Nanobody substitutions at the YafO interface

A loop leucine is the landmark of this site on YafO, an mRNA interferase from Pseudomonadaceae. Hydrophobic side chains from the starting nanobody's framework, CDR2 and CDR3 converge on it. Every structure and binding outcome described here is predicted by computation rather than measured.

Target sequence: MEDFRRYQASMREDLPDYFGYDAEYGSPREIAGCLEHIHLCIPPRKFPKYKKQFDRKCRKGDPENDVALVYTRGLLEPNRFCILGILVPDAHKQSNNNQLMLYLGRLARQFKYDN

Starting nanobody: EVQLVESGGGLVQAGDSLRLSCTASGRTLSRATVAWFRQAPGKEREFVSVIWWSSGNTDYADSVRGRFSISADSAKNTVYLQMNSLKPEDTAVYYCAVLLSTPVRGTPSGYYTSHWGQGTQVTVSS

The predicted pose of the binder on its target:
């Protein structure tokens, strides 16, 4: 939690070594724009320091190390964030589950519209 | 920086329609998230509608779903809120809010800043 706050407050300059690629989920279409995620290494594991954040990606073929921190932000106050959960193991497979993603999207919408 | 101007408000009767406009200058909105909020006197501001410009995905508050429609015109750098079947409960100052991303290395979504217009009054008499 604290690392996430510092990461966002620093405009993502303060990048923990277990934080990776940070992007929006694009599917299903109903949740486009609602969910963001960060690829994670499970501590004490880290992404190699020589990799730029964009290249710090979890691999689909390694389910136990395929982890995503799912979050959203306010529409009114886009620097207010809500962590919705951690997808582990096999985060890529879980993010293809439309029922799960629609559920997370409903939670995100509730936070975004009130914040 | 970006300047937002809302227009199209006015005094109408219940059942009437209005179309609000939110026009941006200084920056294009083609990658923006644009939302409408409203605030009635003595009440907290309330979400009305949102469009994610890049995907075209839209959403609405339950209180306006089926009556209001949000759309965008990239040629005019403008977002519209079509308000049909207006009710006295829709009386409020309507605000356009725009979330713009600032690119940050390693993160496609970047860092967001919010921008607001001055608001336009909508009054619906019974």
């Amino acid at each position: 939690m604290e690392d996430f706050r510092r990461y966002q407050a620093s405009m993502r300059e303060d990048l923990p070594d277990y934080f990776g690629y940070d992007a929006e989920y694009g599917s299903p279409r109903e949740i486009a724009g609602c969910l963001e995620h960060i690829h994670l290494c499970i501590p004490p594991r880290k992404f190699p320091k020589y990799k730029k954040q964009f290249d710090r990606k979890c691999r689909k073929g390694d389910p136990e190390n395929d982890v995503a921190l799912v979050y959203t932000r306010g529409l009114l106050e886009p620097n207010r964030f809500c962590i919705l959960g951690i997808l582990v193991p096999d985060a890529h497979k879980q993010s293809n589950n439309n029922q799960l993603m629609l559920y997370l999207g409903r939670l995100a919408r509730q936070f975004k519209y009130d914040n | 920086e970006v300047q937002l101007v809302e227009s199209g408000g006015g005094l109408v009767q219940a059942g009437d329609s209005l179309r609000l406009s939110c026009t941006a200058s200084g920056r294009t909105l083609s990658r923006a998230t644009v939302a409408w909020f409203r605030q009635a006197p003595g009440k907290e501001r309330e979400f009305v509608s949102v469009i994610w410009w890049s995907s075209g995905n839209t959403d609405y508050a339950d209180s306006v779903r089926g009556r209001f429609s949000i759309s965008a015109d990239s040629a005019k750098n403008t977002v519209y809120l079509q308000m049909n079947s207006l009710k006295p409960e829709d009386t409020a100052v309507y605000y356009c809010a725009v979330l713009l991303s600032t690119p940050v290395r390693g993160t496609p979504s970047g860092y967001y800043t919010s921008h607001w217009g001055q608001g336009t009054q909508v009054t619906v008499s019974s």

Numbering is sequential along each chain. YafO residues are labelled "target", and all others belong to the nanobody. The leucine, target L75, lies against F37, F47, V50 and L99. The starting nanobody is the first working design.

Step 1. The substitutions are A to Y at position 35 in CDR1 and Y to I at position 112 in CDR3. A35 grazes target L75, while Y112 hydrogen-bonds to target E24 and rests against target R73 and P78. The variant comes out far behind in the prediction, with no reliable pose. Crowding near the leucine or lost aromatic packing could be responsible.

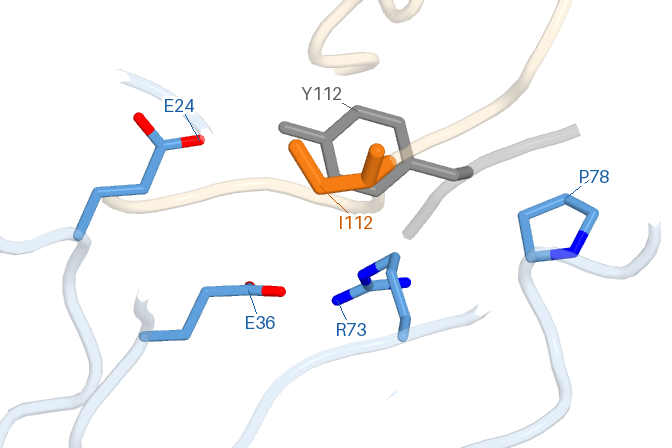
Y to I at position 112, with the old side chain gray, the new one orange, and target E24, R73 and P78 blue. Here and below, any dashes link polar atoms that lie close in one sampled model; the text counts only contacts that most of the models share.

Step 2. A to V at position 35, beside target L75, accompanies T to I at position 107 in CDR3. T107 hydrogen-bonds to target R12 and contacts target D22. The prediction puts the pair level with the working design, which is retained. V35 meets the leucine more fully, but I107 only skims its neighbours and S114 leaves target P78, so gains and losses may cancel.

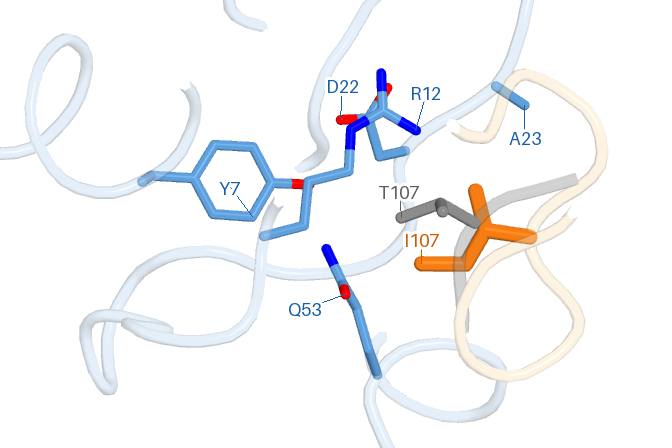
T to I at position 107, near target R12, D22 and Q53.

Step 3. V to P at position 50 in CDR2 joins Y to W at position 112. V50 contacts target L75 and Y113, and Y112 reaches target E24, R73 and P78. This variant falls behind in the prediction. Proline loses the leucine contact, and tryptophan keeps the packing without the hydrogen bond. Either change could contribute.

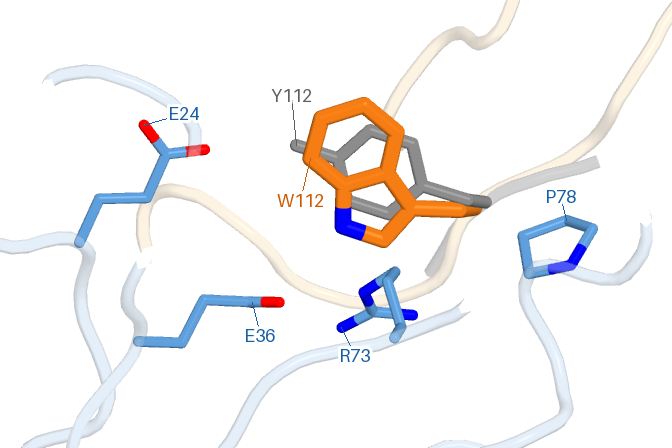
Y to W at position 112, with target E24, R73 and P78.

Step 4. T to I at position 107 is paired with Y to N at position 112, replacing residues that lie against target R12 and R73, respectively. The pair comes out behind, and its predicted placement is uncertain. Since I107 is tolerated in step 2, losing the tyrosine ring is the likelier cause.

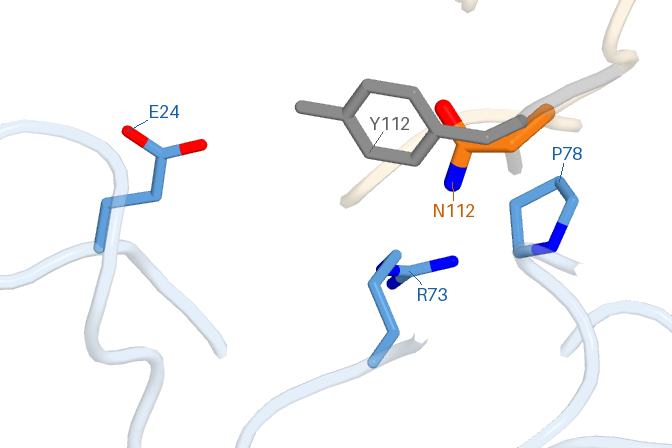
Y to N at position 112, overlaid on the earlier pose beside target E24, R73 and P78.

Step 5. This step combines D to S at position 59, R to Y at 105, T to L at 107 and Y to S at 112. D59 in CDR2 forms a salt bridge with target R109 and a hydrogen bond with target Y113. R105 brushes target Q53, while T107 and Y112 bond to target R12 and E24, respectively. The prediction leaves the variant far behind. No dependable pose emerges to separate the effects, although Y112 is again missing.

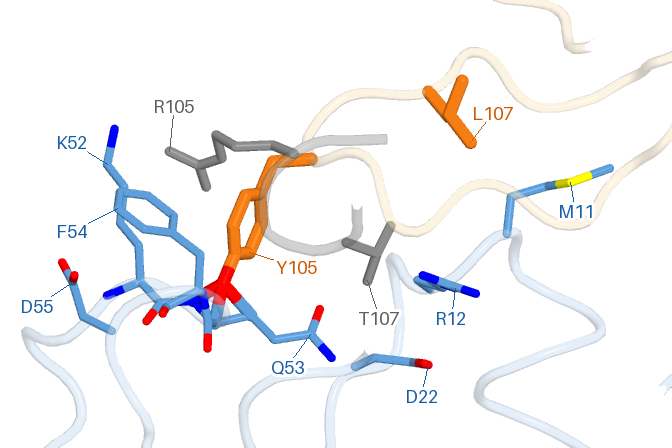
R to Y at position 105 and T to L at 107, near target R12, D22 and Q53.

Step 6. D to V at position 59 replaces the partner of target R109, and Y to S at position 111 replaces a CDR3 ring resting on target M11. The result is far behind in the prediction, with its placement unresolved. A branched hydrophobic group may sit poorly beside the arginine, but neither substitution is isolated.

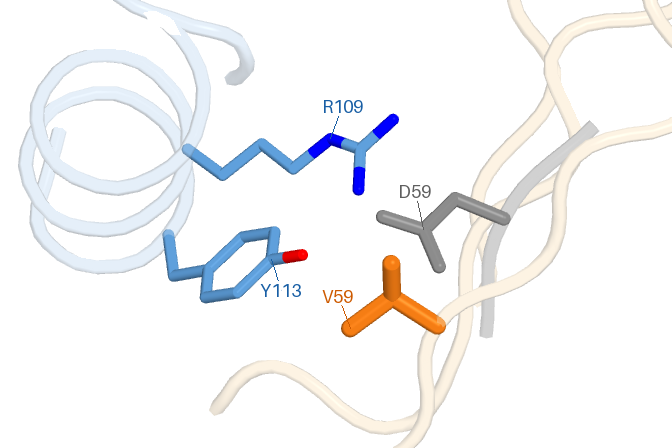
D to V at position 59, with target R109 and Y113.

Step 7. The substitutions are S to A at position 55 in CDR2 and S to R at position 114 in CDR3. S55 skims target R29 and A32, and S114 contacts target P78. The variant comes out ahead in the prediction and becomes the working design. R114 keeps that contact, lies along target L76, bonds to its backbone and forms a salt bridge with target E77. R105 also gains bonds to target R12 and E13. With A55 hardly engaged, the new arginine's reach and charge probably explain the gain.

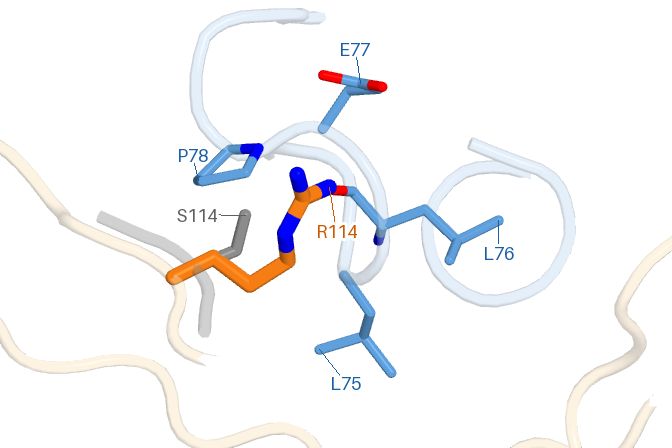
S to R at position 114, beside target L76, E77 and P78.

Step 8. D to G at position 59 removes the side chain bonded to target R109 and Y113. P to G at position 108 removes a CDR3 ring touching target Y21 and A23. Together they move ahead in the prediction and are carried forward. G108 bonds backbone to backbone with target D22, and the T58 backbone bonds to target R109, although R105 loses its bond to target R12. Glycine may let the main chain approach more closely, making the D59 salt bridge dispensable.

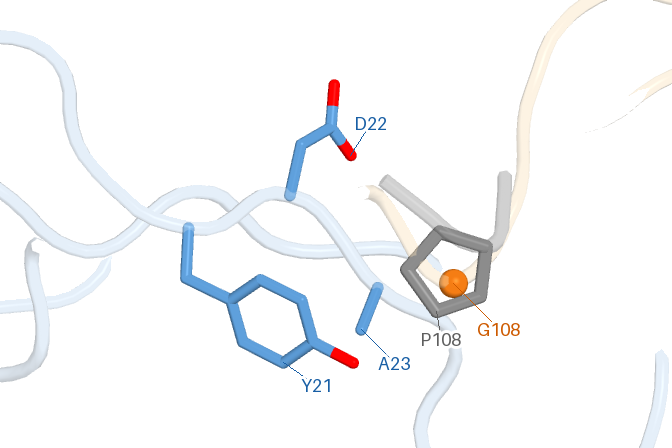
P to G at position 108, with target Y21, D22 and A23.

Step 9. CDR2 receives G to P at position 56 and N to S at 57, while CDR3 receives T to S at 107 and G to I at 108. G56 grazes target R29, and N57 bonds to the backbone of target R29 and A32. T107 and G108 both engage target D22. This combination lands far behind in the prediction and cannot be placed reliably. Replacing the glycines may restrict backbone shape, and serine may be too short to preserve the N57 bonds.

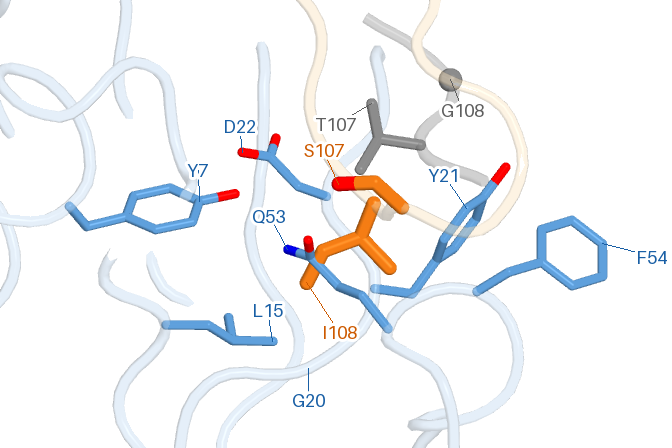
G to I at position 108 and T to S at 107, overlaid on the earlier pose near target Y21, D22 and Q53.

Step 10. V to A at position 50 shortens a side chain touching target L75 and Y113. G to Q at position 106 extends a CDR3 residue that skims target Y21 and F54. In the prediction, the variant comes out behind. Both new residues make only faint contact, G108 and G110 lose backbone bonds, and W52 leaves target K112. Poorer packing around the leucine is a plausible cause.

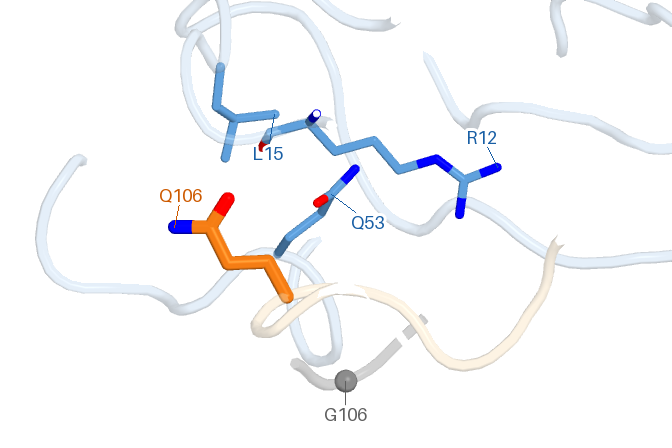
G to Q at position 106 near target R12 and Q53, with the old binder overlaid on the new pose.

Step 11. T to N at position 107 accompanies S to R at position 109. T107 contacts target D22 and Q53, and S109 hydrogen-bonds to target R12 and D22. The predicted outcome is about even, so the working design stands. R109 in the nanobody forms a salt bridge with target E13, perhaps offsetting lost backbone bonds at G108 and G110.

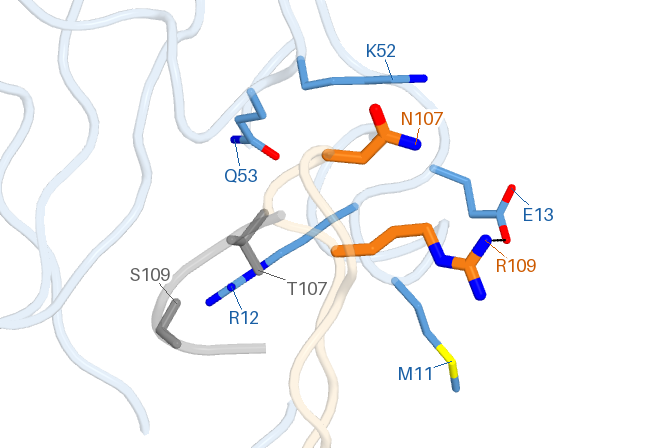
S to R at position 109 and T to N at 107 near target R12, E13 and Q53, with the old binder overlaid on the new pose.

Step 12. CDR2 takes W to R at position 52 and N to Y at position 57. W52 bonds to the backbone of target G33 and also covers target C34, R109 and K112. N57 bonds to the nearby target backbone. The variant trails far behind in the prediction, without a trustworthy pose. Arginine may be repelled by these basic neighbours, and tyrosine may not reproduce asparagine's bonds.

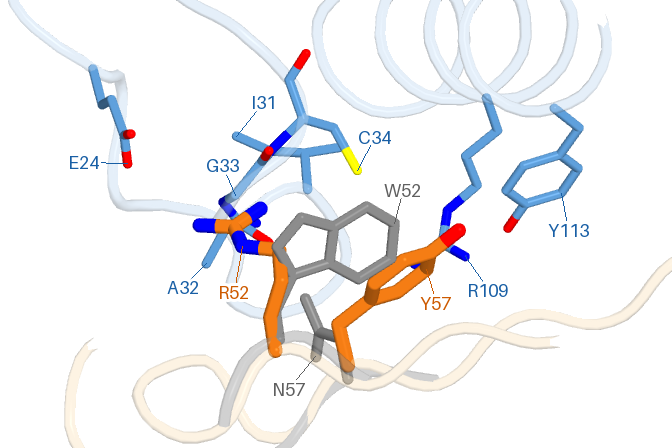
W to R at position 52 and N to Y at 57, overlaid on the earlier pose beside target A32, G33 and R109.

Step 13. The same backbone-binding pair undergoes W to Y at position 52 and N to I at position 57. The prediction places it far behind. Y52 touches target G33 and I57 touches target R29, but neither hydrogen-bonds. T58 loses its bond too, although T107 gains one to target R12. Packing alone appears insufficient here.

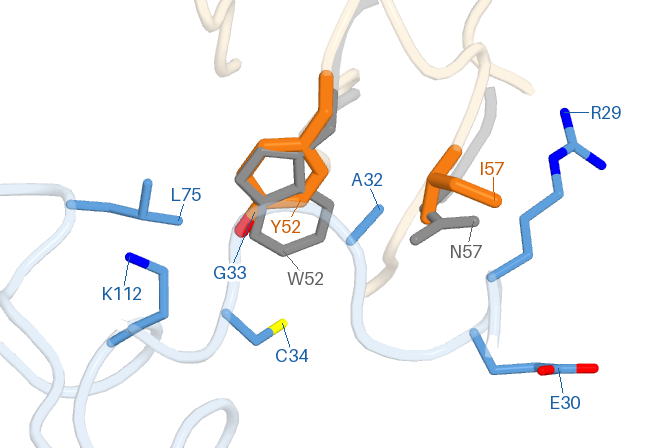
W to Y at position 52 and N to I at 57, with target R29, A32 and G33.

Step 14. V to W at position 104 and S to K at position 109 replace CDR3 residues that both engage target R12. The variant comes out level in the prediction and is not adopted. W104 finds no stable contact, K109 only brushes the arginine, and G108 and G110 lose backbone bonds. The contacts do not explain why these losses are tolerated.

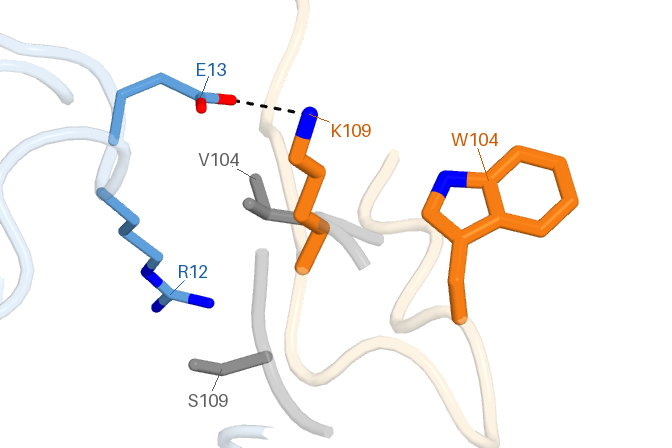
S to K at position 109 and V to W at 104 near target R12 and E13, with the old binder overlaid on the new pose.

Step 15. The substitutions are T to I at position 33, A back to S at 55, G to Q at 106 and Y to N at 111. The A55 backbone bonds to target R29. The others touch lightly: T33 at target L75, G106 at target Y21 and F54, and Y111 at target R12 and R73. The variant comes out ahead in the prediction and is adopted. Q106 lies along target K52, Q53 and F54, bonding to the backbone of the last through both side chain and main chain. G108 gains a bond to target Y21, while Y112 loses its bond to target E24. The other new residues remain peripheral, making Q106 the likeliest contributor, though step 10 suggests that its benefit depends on context.

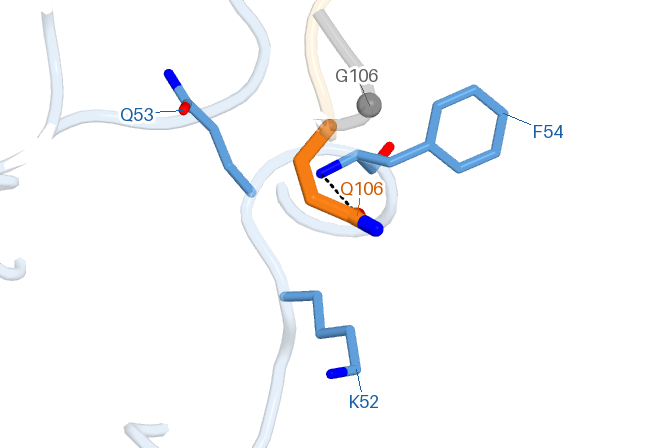
G to Q at position 106, with target K52, Q53 and F54.

The step 15 design is the best overall, far ahead of the start in the prediction, with a confidently modelled interface. It carries I33, G59, Q106, G108, N111 and R114.

Final nanobody: EVQLVESGGGLVQAGDSLRLSCTASGRTLSRAIVAWFRQAPGKEREFVSVIWWSSGNTGYADSVRGRFSISADSAKNTVYLQMNSLKPEDTAVYYCAVLLSTPVRQTGSGNYTRHWGQGTQVTVSS

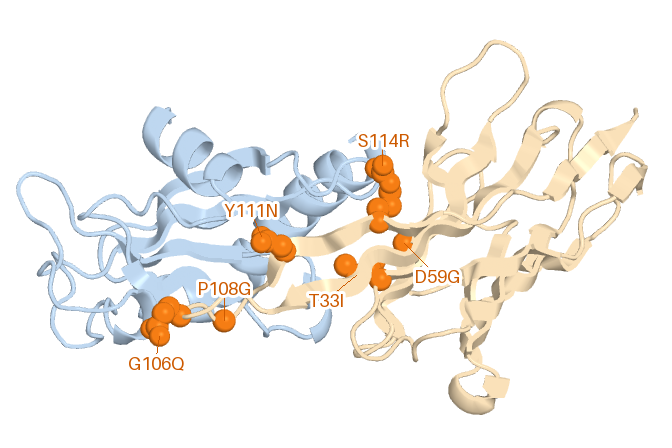
The final complex, with YafO pale blue, the nanobody pale orange and side chains differing from the start as orange spheres.

The predictions favor hydrophobic cover over target L75, L76 and P78, supplied by F37, F47, V50, L99 and W116. Beside it, they favor tyrosine at position 112, probably for its fit against target R73 and P78, and arginine at 114 to reach target E77. Elsewhere, hydrogen bonds involving backbone atoms dominate, through W52, N57, Q106, G108 and G110, with glycine at 59 apparently helping T58 engage.

Added bulk or charge at positions 104 and 109 brings no predicted gain. The changes to avoid are replacing W52 and N57, exchanging Y112, putting alanine or proline at 50, and placing a branched side chain at 108. Each preference is inferred from substitutions made in combination.